Nanobody variants against a START-like domain

The target is a START-like domain-containing protein from Bacteroidota.

Target sequence: MGRTKLQLEFLFKASPNILYTFLTTPACIVRWFCDKAEVDEHQITYSWSGNEEVALILADHEEEVLRLKWADSDYDSEYLEFKISESPVTGETILELTDFCDENELNDTRQYWNQQIKNLQKECGG

Starting nanobody, numbered sequentially along the chain: QLQLVETGGGLVKPGGSLRLSCVVSGFSIGNYIMAWVRQAPGKELEWVSSISGFNGKTYYEDSVKGRFTISTDNAKNTLYLQMSSLKPEDTAVYYCARARMIHGELRITHWGQGTQVTVSS

The predicted pose of the binder on its target:
């Protein structure tokens, strides 16, 4: 089964600073994404039900980009990316999310991220 | 070529012990979550135990806690399951597996061929 790129866009009322904080601060990450989180300069470690997963930080530009690579990925060119910008028209914060998945999991992956980002919007004030 | 090869299964009486081994080639087990899963006749796959290559943390399904021990030898690239106080309900095919967290759930990405464990009087 082939691998496909998934790209999604979301609008937030929260500022880029607040949104970035919810992607990178352990106390904030756990409010929407995982049970436990640890962050350092090189990686983020997420936990669900006691199972850890390590994301290597490929790029971290404050309030602009967080690009991650799963340490156990078989696909060296794949990444999980959160890109933050502001609409020049409305001033609303835009989150562009890029992920990769098997072609037959595209709908499930889209629904997963839609739900996770809905949770994030609720936690960070929209 | 990724390969996971299980050995050490067999027939054992209730209360007995077995040690399963899984020799891995094609990747370093210390970089992944490794697991033992099992399937009894007519039943669904069941997670038995896992060990994280990232921090060494282990997980055990409730029915095997205190009886089974998962471990690794990274120098030999080998995963182990030490099984003690075996019960008839432990009868199953045991698979060595590589796993990762996908969408917040631990999912198997690679499988071995399995080794039969039979616990019978």
């Amino acid at each position: 089964m082939g691998r496909t790129k998934l790209q999604l866009e979301f609008l937030f009322k929260a500022s880029p600073n607040i949104l970035y904080t919810f992607l990178t601060t352990p106390a904030c990450i756990v409010r929407w994404f995982c049970d436990k989180a640890e962050v350092d300069e090189h990686q983020i470690t997420y936990s669900w039900s006691g199972n850890e997963e390590v994301a290597l930080i490929l790029a971290d530009h404050e309030e602009e980009v967080l690009r991650l690579k799963w340490a156990d990925s078989d696909y060296d060119s794949e990444y999980l990316e959160f890109k933050i910008s502001e609409s020049p028209v409305t001033g609303e914060t835009i989150l562009e999310l890029t992920d990769f998945c098997d072609e037959n999991e595209l709908n499930d992956t889209r629904q997963y991220w839609n739900q996770q980002i809905k949770n994030l919007q609720k936690e960070c004030g929209g | 070529q990724l390969q996971l090869v299980e050995t050490g299964g067999g027939l054992v009486k209730p209360g007995g012990s077995l040690r399963l081994s899984c020799v891995v080639s094609g990747f370093s087990i210390g970089n992944y979550i490794m697991a033992w899963v099992r399937q009894a006749p007519g039943k669904e796959l069941e997670w038995v135990s896992s060990i994280s290559g990232f921090n060494g943390k282990t997980y055990y399904e409730d029915s095997v806690k205190g009886r089974f021990t998962i471990s690794t030898d990274n120098a030999k690239n080998t995963l182990y399951l030490q099984m003690s106080s075996l019960k008839p309900e432990d009868t199953a095919v045991y698979y060595c597996a590589r796993a990762r967290m996908i969408h917040g759930e631990l999912r198997i990405t690679h499988w071995g061929q399995g080794t039969q464990v039979t616990v019978s009087s």

Every structure and every effect on binding described here is computed rather than measured.

What does p.His103Leu, in the binder's CDR3 loop, do to the starting design?

Result: It is expected to reduce affinity. His103 rests against the target's helical residues Thr109 and Tyr112, whereas the leucine mutant cannot be placed reliably on the target. Leucine lacks both the flat ring and the polar nitrogens of histidine, and either may matter here. The starting sequence remains the working design, the best so far and the basis of the next mutant.

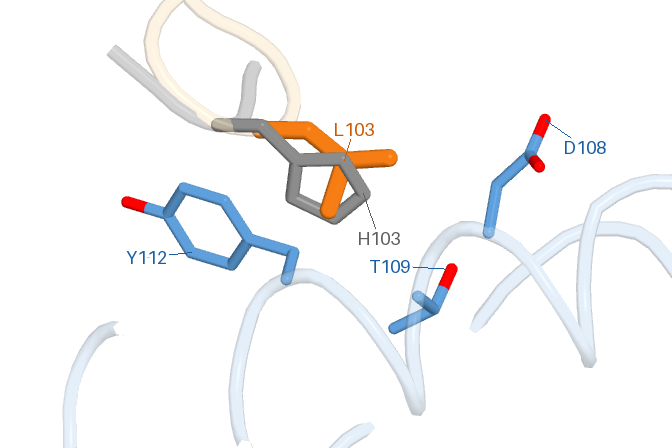
The p.His103Leu site with target Asp108, Thr109 and Tyr112, showing the old side chain in gray, the new one in orange and target residues in blue. These views use one predicted model apiece and draw its polar contacts as dashes; the description keeps to bonds found in a majority of the models.

How do p.Met101Val and p.His103Gly, both in CDR3, fare together?

Result: The pair is predicted to be deleterious. Met101 lies against target Trp48, Asn51 and Glu53, with a backbone hydrogen bond to Glu53. Valine shortens that side chain, while glycine removes the ring that meets the target helix. No dependable complex emerges, and this mutant alone cannot separate the two effects.

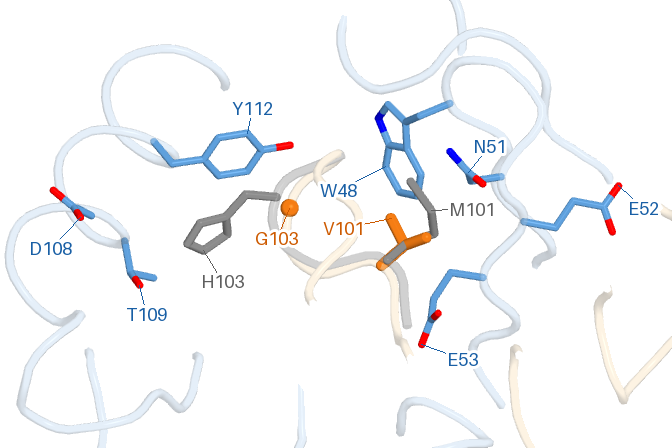
The p.Met101Val and p.His103Gly sites, with target residues including Trp48, Glu53, Thr109 and Tyr112.

What happens with p.Met101Val alone?

Result: Predicted binding is much stronger, and this becomes the working design. Val101 keeps methionine's contacts with target Trp48, Asn51 and Glu53, including the backbone hydrogen bond, so new partners do not explain the gain. Valine is compact, beta-branched and favors an extended backbone, which may suit a position beside a target strand. The comparison also points to Gly103 as the liability in the previous mutant.

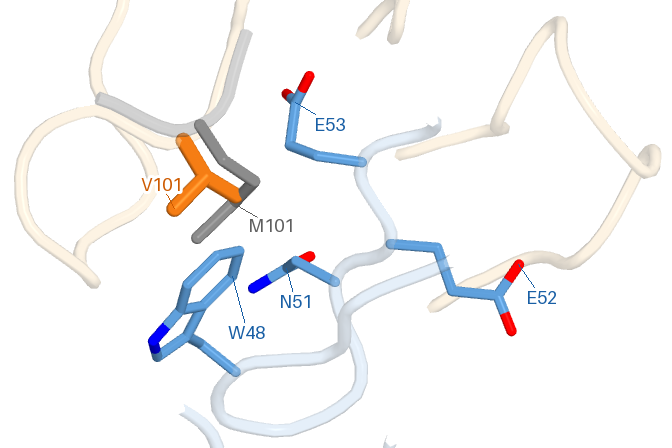
The p.Met101Val site beside target Trp48, Asn51, Glu52 and Glu53.

What is the effect of p.Asn55Asp in CDR2 combined with p.Val101Met?

Result: This mutant is far less likely to bind, by the model. Asn55 hydrogen-bonds to target Glu52 in the working design, but the mutant has no reliable binding geometry. Restoring methionine undoes a large gain and could account for the loss. Aspartate might also be repelled by Glu52, although its effect is not isolated.

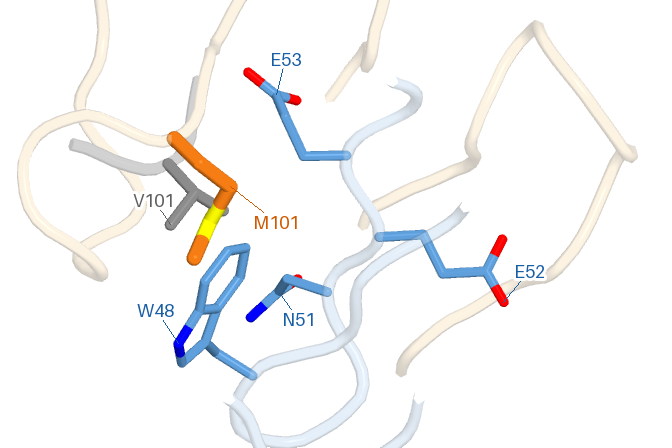
The p.Val101Met site beside target Trp48, Asn51, Glu52 and Glu53.

How does the binder respond to p.Asn55Gly with p.Leu106Trp in CDR3?

Result: The combination is predicted to be severely damaging. Asn55 bonds to target Glu52 and Leu106 leans on target Asn51, while the mutant's contacts are uncertain. Glycine has no side chain to offer a hydrogen bond, and tryptophan may be too bulky for leucine's place. Either replacement could be responsible.

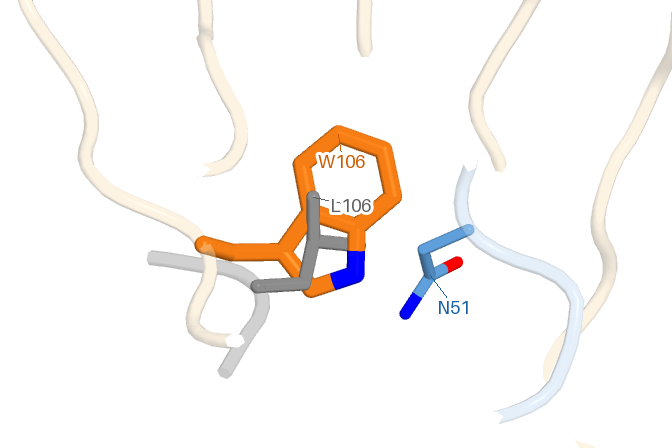
The p.Leu106Trp site with target Asn51.

What follows from p.Phe54Tyr in CDR2 and p.Arg100His in CDR3?

Result: Together they are expected to reduce affinity sharply. Binder Phe54 sits against target Val54, Ala71 and Asp72, and Arg100 forms a salt bridge with Asp72. The mutant yields no trustworthy complex. Histidine, shorter and mostly uncharged, is unlikely to keep that bridge, and tyrosine's hydroxyl may fit poorly on a partly nonpolar patch. Their separate shares are unknown.

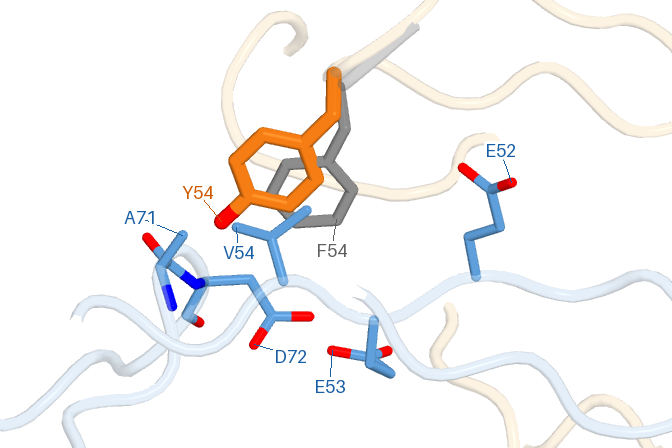
The p.Phe54Tyr replacement laid onto the earlier design's pose, with target residues including Val54, Ala71 and Asp72.

What does p.Val101Gln do?

Result: Predicted binding is much weaker. Val101 nestles against target Trp48, Asn51 and Glu53, and with glutamine the model no longer settles on an arrangement. Glutamine, like methionine, is longer and more flexible than valine, and it is polar as well. Both comparisons suggest that this site prefers a short, branched, nonpolar side chain.

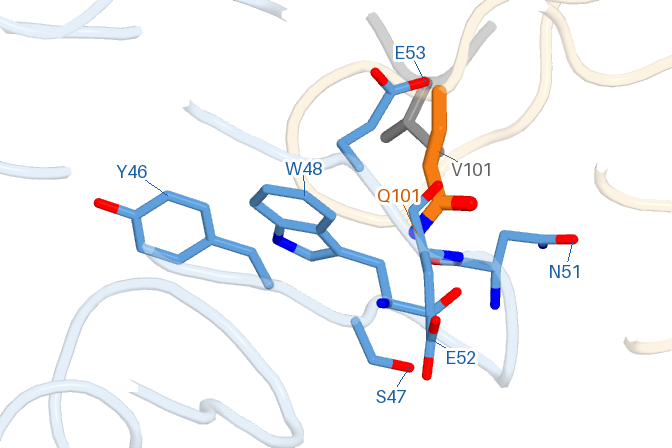
The p.Val101Gln replacement laid onto the earlier design's pose, with target residues including Tyr46, Trp48, Asn51 and Glu53.

How do p.Val101Ser and p.Leu106Gln fare as a pair?

Result: They are predicted to be strongly deleterious. Val101 and Leu106 both meet target Asn51, and Val101 also touches Trp48 and Glu53. Making both binder residues polar leaves the complex poorly defined. Loss of nonpolar packing is a plausible cause, but it cannot be assigned to one position.

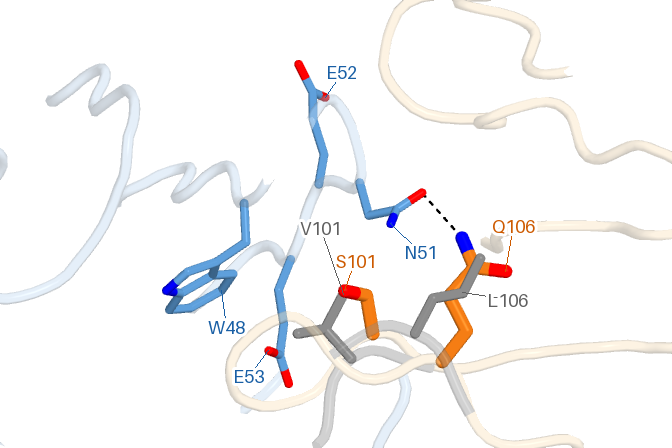
The p.Val101Ser and p.Leu106Gln sites with target Trp48, Asn51, Glu52 and Glu53.

What happens when p.Asn55Ser accompanies p.Ile108Val in CDR3?

Result: The pair is expected to enhance affinity, and both replacements join the working design. Ser55 retains asparagine's hydrogen bond to target Glu52, which now also accepts a bond from binder Ser52 and touches binder Phe54. The smaller serine may let CDR2 settle around the glutamate. Binder position 108 has no lasting target contact before or after, though an indirect contribution remains possible.

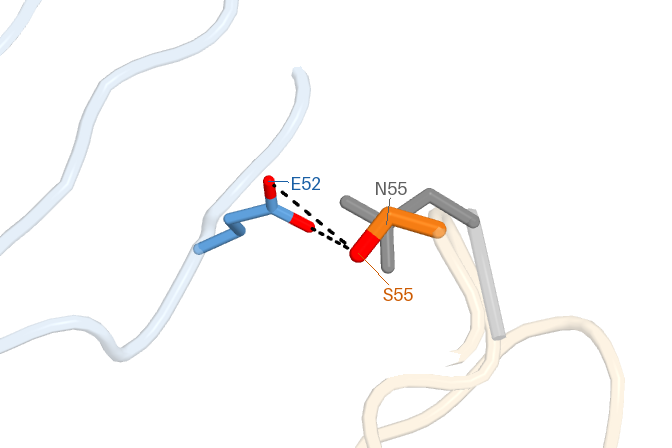
The p.Asn55Ser site with target Glu52.

What is the effect of p.Phe54Gly?

Result: The mutant is less likely to bind, by the model. The Phe54 ring lies against target Glu52 and Val54, whereas glycine makes no consistent contact, and binder Ser52 loses its bond to Glu52. Elsewhere, binder Ser50 gains a hydrogen bond to target Asn51, while binder Lys57 and Arg100 come against target Glu52 and Trp70, respectively. These additions apparently do not make up for the ring.

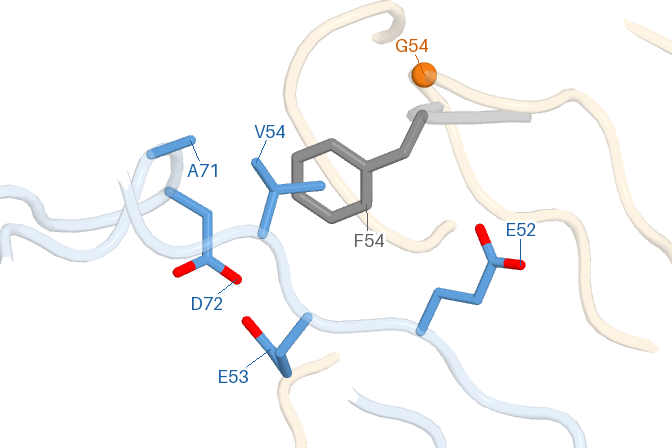
The p.Phe54Gly site with target residues including Glu52, Val54 and Ala71.

How does p.Arg100Ser affect the design?

Result: It is predicted to be highly damaging. In this working design, Arg100 lies along target Glu53 and Asp72 and forms salt bridges with both. The serine mutant has no convincing placement. Serine offers neither the reach nor the positive charge, which suggests that this acidic patch needs a long, basic partner.

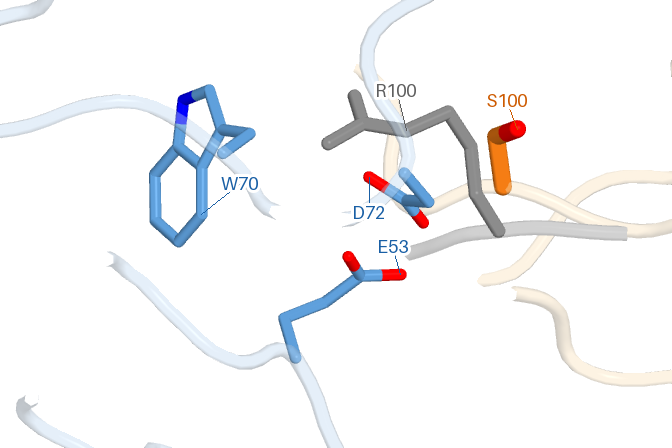
The p.Arg100Ser replacement laid onto the earlier design's pose, with target Glu53, Trp70 and Asp72.

What does p.Ser52Asn do in CDR2?

Result: Predicted binding is weaker. Binder Ser52 hydrogen-bonds to target Glu52. Asparagine bonds to that residue's backbone instead, and binder Phe54 loses its contact with the glutamate. The longer side chain may disturb the local fit, so keeping a hydrogen bond need not preserve its value.

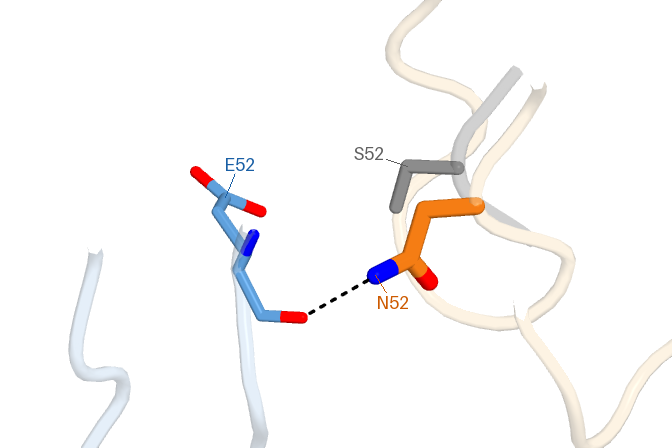
The binder's p.Ser52Asn site with target Glu52.

What follows from p.Arg98His in CDR3?

Result: Affinity is expected to fall steeply. Arg98 makes a salt bridge with Asp74 in a target loop, and with histidine the binder cannot be positioned reliably. The short, largely neutral ring probably cannot replace arginine's extended positive charge.

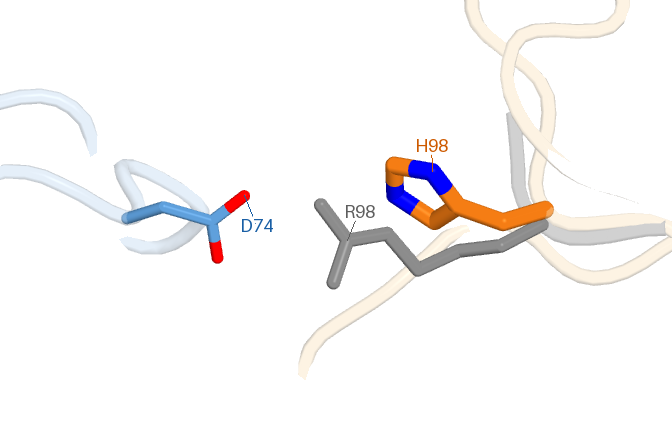
The p.Arg98His replacement laid onto the earlier design's pose, with target Asp74.

How does p.Ser55Tyr fare?

Result: It is predicted to be deleterious. Serine's hydrogen bond to target Glu52 gives way to tyrosine resting against that residue and bonding to target Gln43 and Thr45. Meanwhile, binder Ser52 and Phe54 lose their own contacts with Glu52. The large ring seems to reach new partners at the cost of a more useful arrangement around the glutamate.

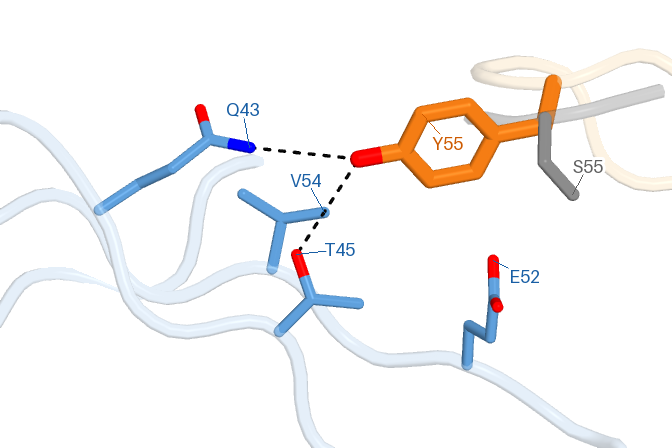
The p.Ser55Tyr site with target Gln43, Thr45, Glu52 and Val54.

What happens with p.Tyr32Asn and p.Ile33Thr, both in CDR1?

Result: The pair is predicted to be beneficial and enters the working design. Tyr32 presses against target Asp72, which Asn32 only grazes. Ile33 brushes target Asn51, Glu52 and Glu53, and Thr33 brushes just Glu52. Binder Arg98 gains a hydrogen bond to the Asp72 backbone, while Arg100 loses its salt bridge to Glu53. Smaller, polar residues may help Arg98 approach the loop, but these mixed changes do not clearly explain the gain, and neither replacement is tested alone.

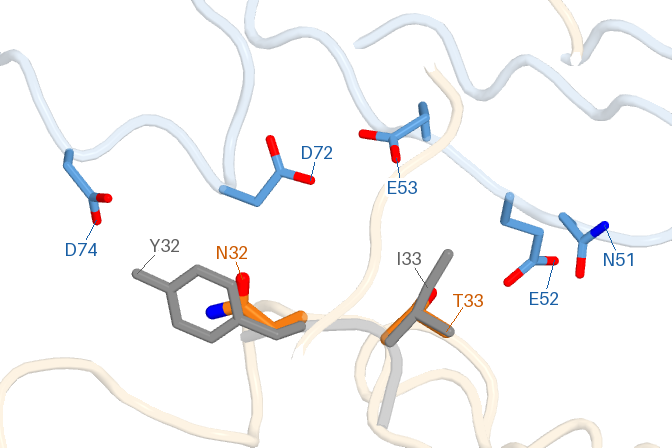
The p.Tyr32Asn and p.Ile33Thr sites with target Asn51, Glu52, Glu53, Asp72 and Asp74.

What is the effect of p.Gly104Trp in CDR3?

Result: It is expected to reduce affinity. Gly104 only skims target Trp48 and Tyr112, whereas tryptophan makes fuller contact with both, so the contacts do not explain the loss. Glycine may permit a loop shape that a bulky residue strains.

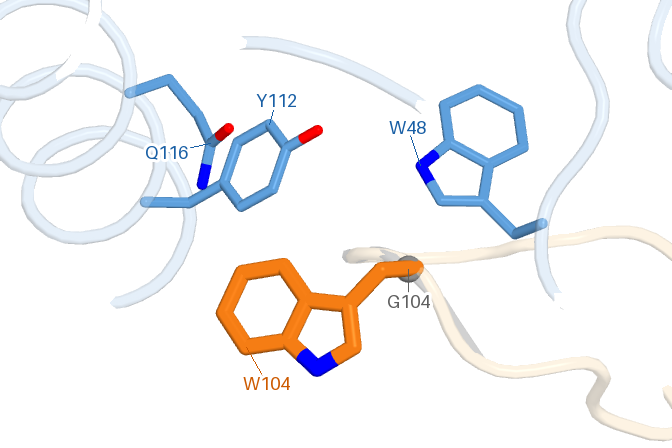
The p.Gly104Trp site with target Trp48, Tyr112 and Gln116.

How does the binder respond to p.Asn32His together with p.His103Gly?

Result: Predicted binding is far weaker, and the working design stays unchanged. Asn32 has only glancing contact with target Asp72, but His103 lies against target Asp108, Thr109 and Tyr112. The mutant gives no dependable complex. Removal of that ring is the likelier cause, given the earlier losses at position 103, although His32 may contribute.

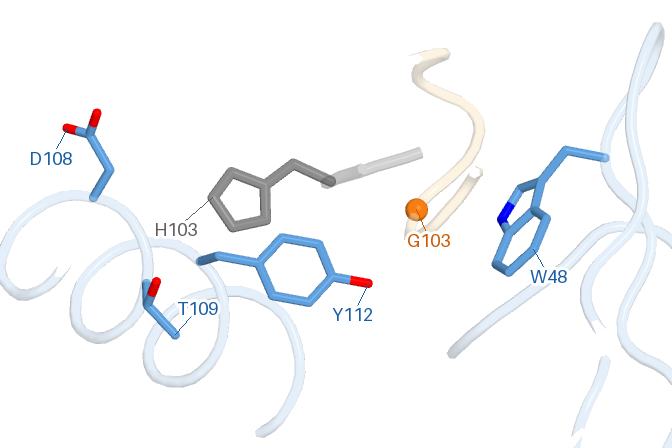
The p.His103Gly site with target Trp48, Asp108, Thr109 and Tyr112.

The best design overall carries p.Tyr32Asn, p.Ile33Thr, p.Asn55Ser, p.Met101Val and p.Ile108Val. Its predicted binding is much stronger than that of the starting nanobody, and its interface is modelled with confidence.

Final sequence: QLQLVETGGGLVKPGGSLRLSCVVSGFSIGNNTMAWVRQAPGKELEWVSSISGFSGKTYYEDSVKGRFTISTDNAKNTLYLQMSSLKPEDTAVYYCARARVIHGELRVTHWGQGTQVTVSS

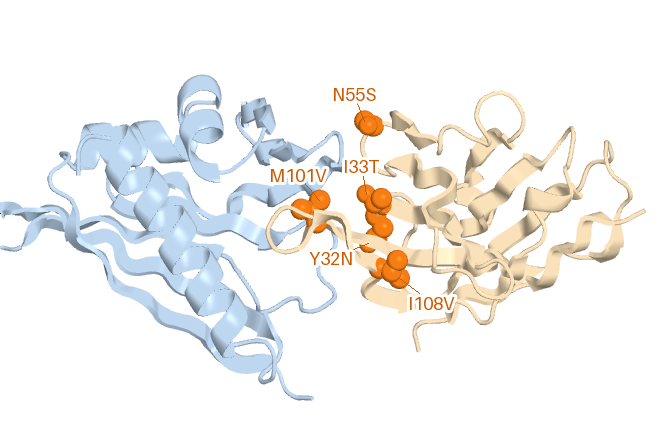
The whole final complex, with the target in pale blue, the binder in pale orange and the side chains that differ from the start as orange spheres.

Against this target, the predictions favor a CDR3 that combines close fit with positive charge. Binder position 101 does best with compact, nonpolar valine against target Trp48, Asn51 and Glu53. Arginines at 98 and 100 supply long, basic side chains for target Asp74 and Asp72, and histidine at 103 sets a ring against the target helix. Glycine is preferred to tryptophan at 104. Leucine at 106 seems worth keeping, although it is only replaced alongside other changes.

In CDR2, the predictions favor small hydrogen-bonding serines at binder positions 52 and 55 around target Glu52, which also forms a salt bridge with binder Lys57 in the final design. Phenylalanine at 54 provides an aromatic surface for target Val54 and Ala71. In CDR1, the smaller, polar Asn32 and Thr33 are favored as a pair.

The predictions argue against shortening and neutralizing either arginine, putting a long side chain at 101, removing the rings at 54 and 103, or enlarging the small residues at 52, 55 and 104. Several such mutants gain contacts yet have weaker predicted binding, so a new contact should be weighed against the fit it may disturb.